# Nanobody substitutions against a Bacteroidia LytTR-type domain

The nanobody covers a largely hydrophobic surface on an HTH LytTR-type domain-containing protein from Bacteroidia, made up of a strand, its flanking loops and a neighboring helix. All structures here are computed, and the effect of each substitution is inferred from the predicted interface rather than measured.

Target sequence: MSTYNIYVPTEKGKMKIDCSQILYIESSLQFTRITFVNNENLELLLTMSETEHLLFNQGFFRFNNKYLVNLKYVEVVFPSDASKVVLENGKEIFVNHNKKEELFESLRQVYDLQELA

Starting nanobody: QVQLVESGGGSVQAGGSLRLSCAASGNTSSLKTFGWFRQAPGKEREGVAALLTGFDRTYYADSVKGRFTVSLDNAKNTVYLQMNSLKPEDTALYYCAAVGPYYMKGGLSEDVYDYWGQGTQVTVSA

Modelled complex:
């Protein structure tokens, strides 16, 4: 039983979101935006920090000020000096050097909970 | 810049065991995902086992689970495939493969690998 729903405020009202369908969240000065695995977007009336709190312990990892990523959709990890991950939709996201070990530990945890194909 | 050489193949009766070795040389510190593949006569090459070096994780094809074990000796830059309880259908040319990045998925898919050995024959008689 891995379904986890959150209820988020949007311009069109409070919406129910299945967290398993979230690919990543992007934040800027003007918005916090979900991108879903089907490539649809949803802008939230939440900060990145508030969104991260709602997704606590659901397999999300904060790569930087801009990106919060559902780790189950990380497909490739490049362990170079400026580590890069590639998501299932081909998006590339870089992790800060000081967060590399935390990322790998988080990936181990998420990976241990998923069956291998 | 990377070379993979398999060894340890041979002939064995059903129920027997073999250990394959894959010695990696060249710029090997960048290699993070290793795989074993096999190709039986007249069949497509298929993934058998895979290992991610930075995650104590291994992957196996359903047909070999519980019988085959993949492991790594970092000091020797050598990947092993321990094959127990061998069956005639395990008869194949076995290949070692490697690639730089960690592949969190698809480690049994041959199209993610950049480096390949020449293969070592395993023959299991009834």
């Amino acid at each position: 039983m891995s379904t986890y729903n959150i209820y988020v405020p949007t311009e069109k009202g409070k919406m129910k979101i299945d967290c398993s369908q979230i690919l990543y969240i992007e934040s800027s000065l003007q918005f916090t935006r979900i991108t879903f695995v089907n490539n649809e977007n949803l802008e939230l009336l939440l900060t990145m920090s508030e969104t991260e709190h709602l997704l606590f312990n659901q397999g999300f990892f904060r790569f930087n000020n801009k990106y919060l990523v559902n780790l189950k959709y990380v497909e490739v990890v490049f362990p170079s000096d400026a580590s890069k991950v590639v998501l299932e939709n081909g998006k590339e996201i870089f992790v800060n050097h000081n967060k590399k070990e935390e990322l790998f530990e988080s990936l181990r945890q998420v990976y241990d909970l998923q069956e291998l194909a | 810049q990377v070379q993979l050489v398999e060894s340890g193949g041979g002939s064995v009766q059903a129920g027997g065991s073999l250990r394959l070795s894959c010695a990696a040389s060249g710029n090997t510190s960048s290699l993070k995902t290793f795989g074993w593949f096999r190709q039986a006569p007249g069949k497509e090459r298929e993934g058998v086992a895979a290992l991610l070096t930075g995650f104590d994780r291994t992957y196996y094809a359903d047909s070999v689970k519980g019988r085959f074990t993949v492991s790594l000796d970092n000091a020797k830059n050598t990947v092993y495939l321990q094959m127990n309880s061998l069956k005639p259908e395990d008869t194949a040319l076995y290949y070692c493969a490697a690639v730089g990045p960690y592949y969190m998925k698809g480690g049994l898919s041959e199209d993610v690998y950049d480096y390949w050995g020449q293969g070592t024959q395993v023959t299991v008689s009834a």

Numbering is sequential along each chain. Initially, the binder's CDR3 pairs with the backbone of target strand E75–F78, while CDR2 meets the helix carrying target F104, L107, R108 and Y111. Each candidate modifies the template, the best nanobody so far. Residues belong to the binder unless identified as the target's.

## R57K, T58P and K105N

R57 lies against target Y111 and forms a salt bridge with target D112, while T58 makes no consistent contact. K105 bonds to the backbone of target K72 and pairs with target E88.

Computationally, this candidate binds far less favorably than the template. It has no reliable pose, so contacts cannot explain the loss.

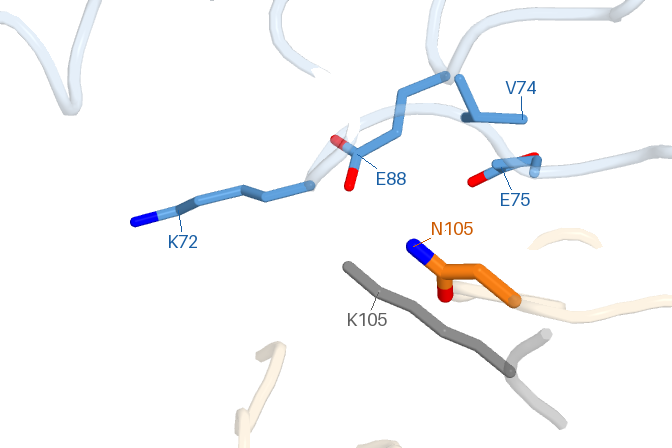
K105N near target K72, V74, E75 and E88, with the old side chain gray, the new one orange and target residues blue. Dashes in these pictures mark polar contacts in a single prediction; the description keeps to bonds found in a majority of the models.

## K32I and Y103F

K32 in CDR1 rests on target P79, and Y103 in CDR3 on target V76.

For this pair, predicted binding is much lower. The nanobody cannot be placed with confidence, leaving the cause unknown.

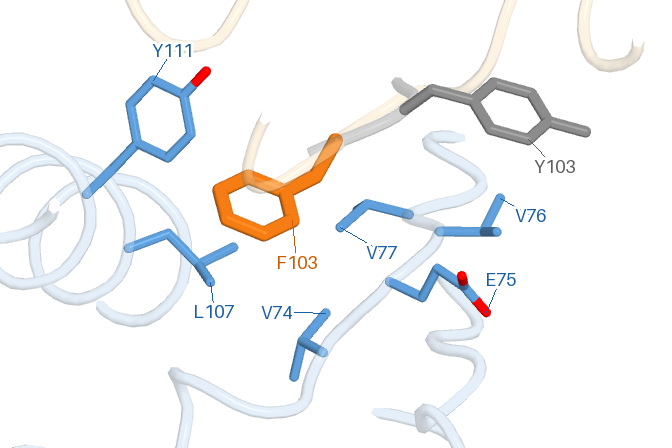
Y103F, laid onto the template's pose, near target V74–V77, L107 and Y111.

## F55L, R57I and M104L

F55 touches target F104, L107 and R108, and R57 meets target Y111 and D112. M104 in CDR3 sits among target V74, E75, V77 and Y111.

Our model estimates that these substitutions boost binding, and the candidate becomes the template. L55 keeps target F104 and makes a backbone hydrogen bond to target R108. I57 keeps target Y111 without the salt bridge, and L104 additionally reaches target L107. Branched aliphatic side chains may suit this nonpolar surface, though their separate contributions are unresolved.

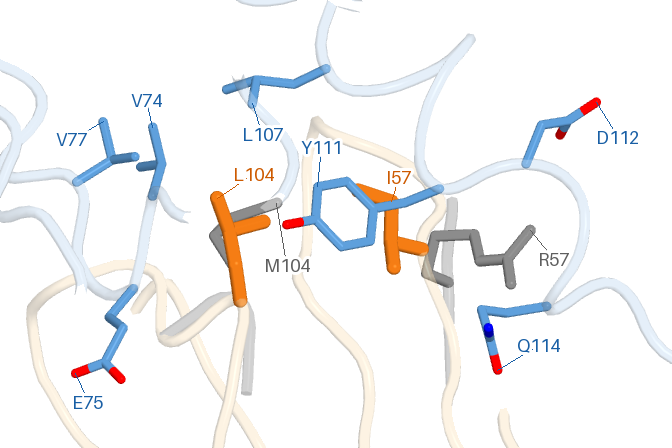
M104L and R57I with target V74, E75, V77, L107, Y111 and D112.

## K32F and K105H

K32 touches target P79. In this template, K105 lies against target E75 and Y111 and bonds to the backbone of target K72.

Computationally, the binder carrying both compares favorably with the template and replaces it. F32 stays on target P79, and H105 adds hydrogen bonds to target Y111 and the target V74 backbone, although L104 loses target L107. The gain may come from an aromatic ring against proline, histidine's extra bonds, or both.

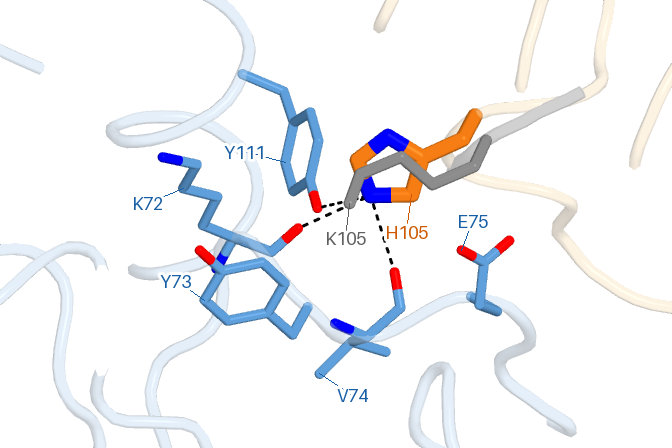
K105H with target K72–E75 and Y111.

## L55F and P101I

L55 contacts target F104 and R108, while P101 in CDR3 sits against target V76 and F78.

Modelled binding for this candidate is much lower. F55 regains packing with target L107 and R108, and I101 retains proline's partners, so the contacts do not explain the drop. Proline's rigidity may help shape CDR3.

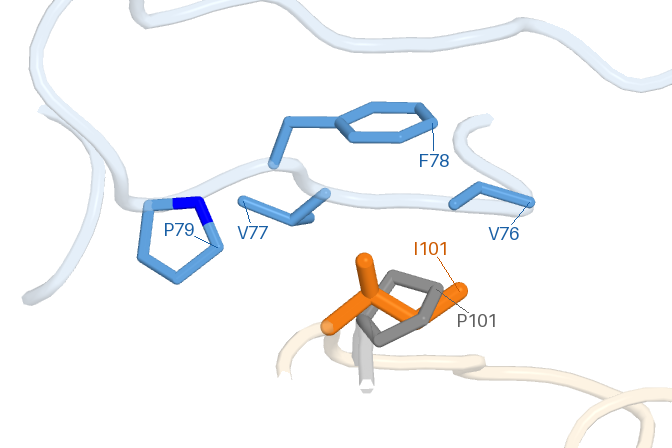
P101I beside target V76–P79.

## Y102D and L104R

Y102 covers target V77 and P79, and L104 nestles among target V74, V77 and Y111. Their backbones bond to target V77 and E75, respectively.

Our model estimates that the pair sharply diminishes binding. No dependable pose emerges, plausibly because burying charges on this hydrophobic patch is costly.

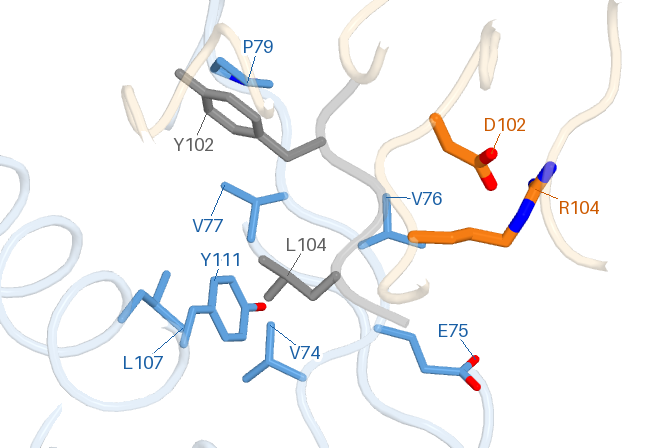
L104R and Y102D near target V74–V77, P79, L107 and Y111.

## G54R, Y59E and Y102N

In CDR2, the G54 backbone bonds to target R108, and Y59 grazes target Y111. Y102 lies over target V77 and P79.

Computationally, this candidate binds far less favorably than the template, and its pose is uncertain. Possible causes include losing the ring at 102 and placing a positive charge near target R108.

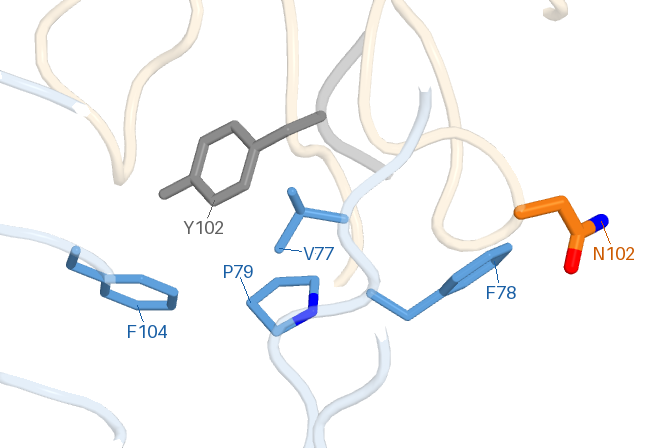
Y102N, superimposed on the template's pose, near target V77–P79 and F104.

## I57T and H105K

I57 leans on target Y111. H105 hydrogen-bonds to that tyrosine and to the backbones of target K72 and V74.

For these substitutions, predicted binding is much lower. T57 only brushes target Y111. K105 recovers the salt bridge with target E88 but loses the bonds to target V74 and Y111. The charge pair apparently cannot offset a looser hold around the tyrosine.

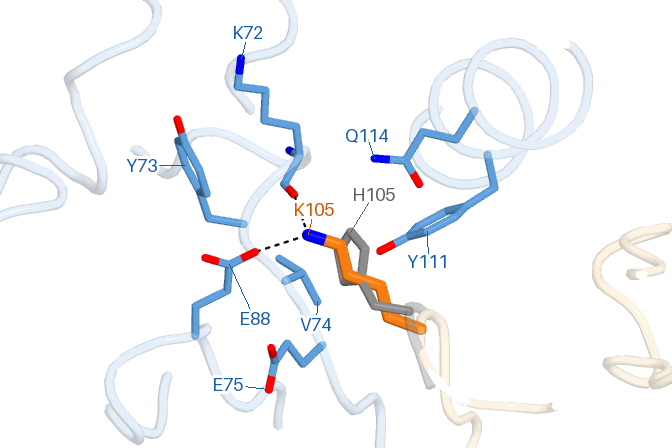
H105K with target K72–E75, E88 and Y111.

## L55Y and Y59F

L55 meets target F104 and R108, while Y59 makes marginal contact with target Y111.

Our model estimates that this combination greatly weakens binding. Y55 keeps leucine's contacts and F59 remains peripheral, but I57 no longer rests on target Y111. The larger ring at 55 may shift CDR2.

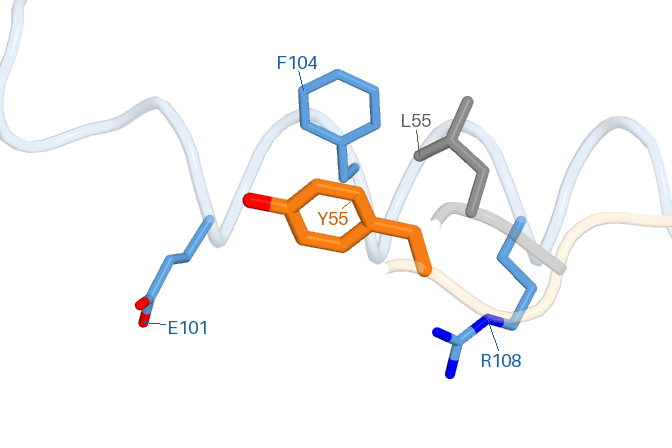
L55Y beside target E101, F104 and R108.

## P101V, Y102W and L104I

P101 touches target V76 and F78, Y102 touches target V77 and P79, and L104 touches target V74, V77 and Y111.

Computationally, the binder carrying all three binds less favorably than the template. The contacts offer no explanation: the old ones persist, W102 adds target F104, and I104 adds packing against target E75. Beta-branched residues at 101 and 104 might strain the loop.

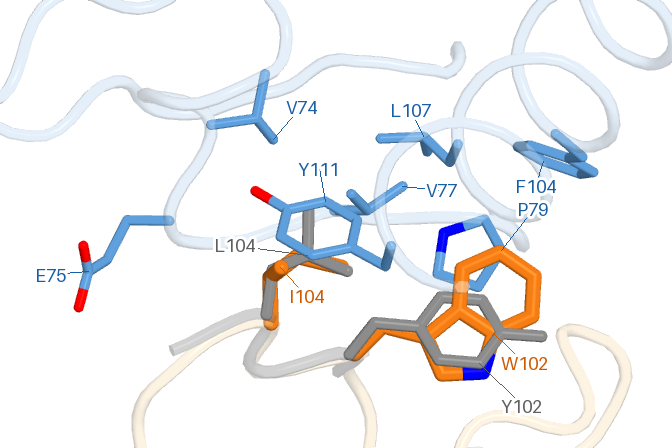
L104I and Y102W with target V74, E75, V77, P79, F104 and Y111.

## Y102W and G106K

Y102 lies on target V77 and P79, while G106, further along CDR3, has no consistent partner.

For this pair, predicted binding is higher, and both enter the template. W102 keeps the backbone bond to target V77 and extends to target F104, whereas K106 only skims target E75. The larger ring plausibly helps by spanning strand and helix, but lysine's charge near the glutamate may also contribute.

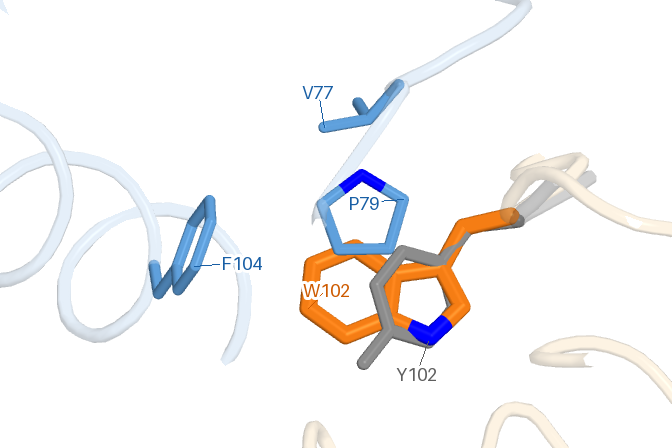
Y102W with target V77, P79 and F104.

## G54L and L55Y

G54 makes a backbone hydrogen bond to target R108, and L55 now lies against target F104 and R108.

Our model estimates that these substitutions diminish binding. L54 touches target P79 but loses the bond, while Y55 keeps leucine's partners. Added contacts elsewhere, including F32 with target S80, do not compensate, suggesting that this part of CDR2 tolerates bulk poorly.

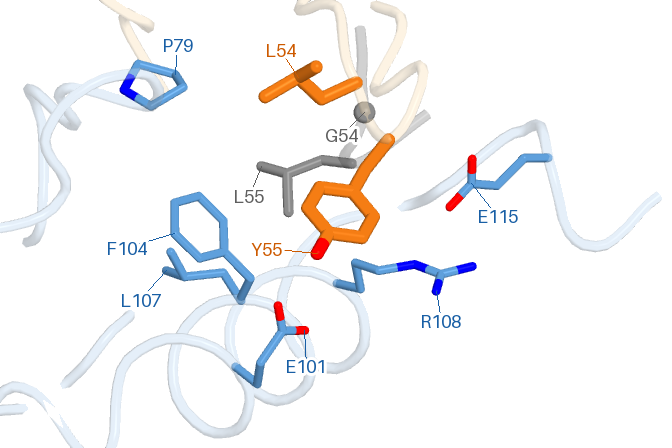
L55Y and G54L near target P79, F104, L107 and R108.

## D56E, W102M and L104Y

D56 in CDR2 grazes target D112. W102 spans target V77, P79 and F104, and L104 sits among target V74, V77 and Y111.

Computationally, this candidate binds far less favorably than the template. E56 has no steady partner, and M102 keeps tryptophan's contacts. Y104 leaves target V77 and bonds to the backbones of target L107 and Y111. CDR2 gains some helix contacts, but G54 loses its bond to target R108, and H105 its bond to target V74. Tyrosine may be too large for the space between strand and helix.

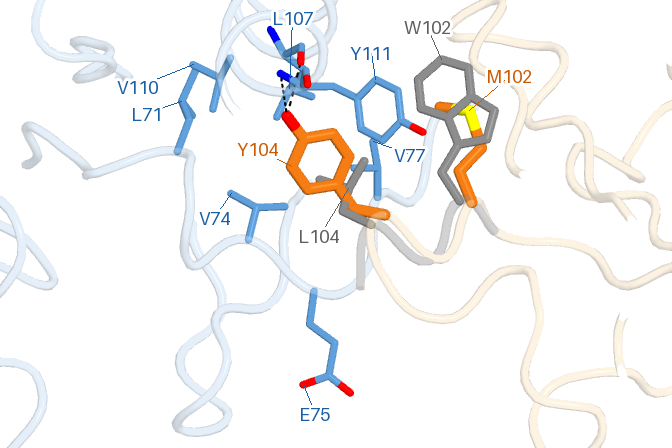
L104Y and W102M with target V74, E75, V77, L107 and Y111.

## G54P and P101T

G54 bonds to target R108, and P101 rests against target V76 and F78.

Here, expected binding is lower. P54 makes no lasting contact, and T101 keeps only target F78. Either loss could matter, as could altered loop shapes from adding one proline and removing another.

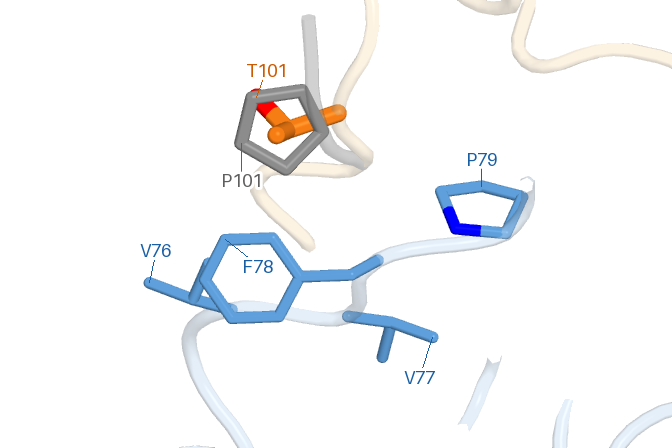
P101T beside target V76–P79.

## F32I and Y59N

F32 covers target P79, while Y59 lightly touches target Y111.

Our model estimates that the pair strongly reduces binding. I32 still meets target P79 and N59 grazes target L116, so the contacts reveal little. Either aromatic ring may provide packing or loop support that its replacement lacks.

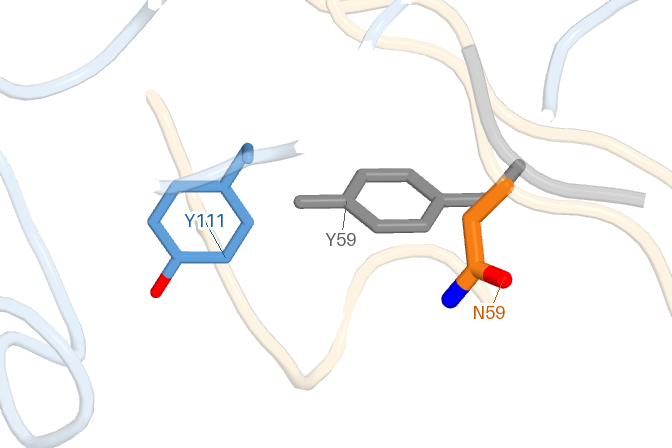
Y59N near target Y111.

## The resulting nanobody

The best design carries K32F, F55L, R57I, Y102W, M104L, K105H and G106K. Its interface is confidently modelled, and its predicted binding is far better than the starting nanobody's.

Final sequence: QVQLVESGGGSVQAGGSLRLSCAASGNTSSLFTFGWFRQAPGKEREGVAALLTGLDITYYADSVKGRFTVSLDNAKNTVYLQMNSLKPEDTALYYCAAVGPWYLHKGLSEDVYDYWGQGTQVTVSA

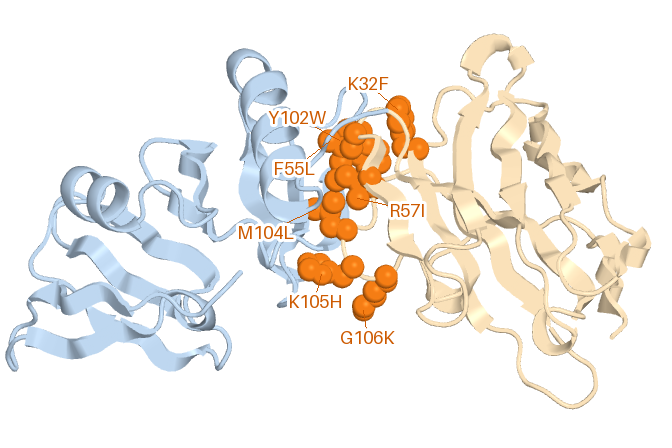
The final complex, with the target pale blue, the binder pale orange and side chains that differ from the start as orange spheres.

## What this target wants from a binder

The predictions favor a CDR3 that pairs its backbone with target E75 and V77 while covering the adjacent hydrophobic surface. That means proline at 101, a large aromatic at 102, leucine at 104, and histidine at 105 bonding to target K72, V74 and Y111. Around this core, they favor phenylalanine at 32 against target P79, glycine at 54 beside target R108, and aliphatic side chains at 55 and 57 against target F104 and Y111.

Because substitutions come in groups, each preference is an inference. The predictions disfavor candidates that put charges at 102 and 104, replace G54, Y59 or P101, place aromatic rings at 55 or 104, or loosen contact with target Y111.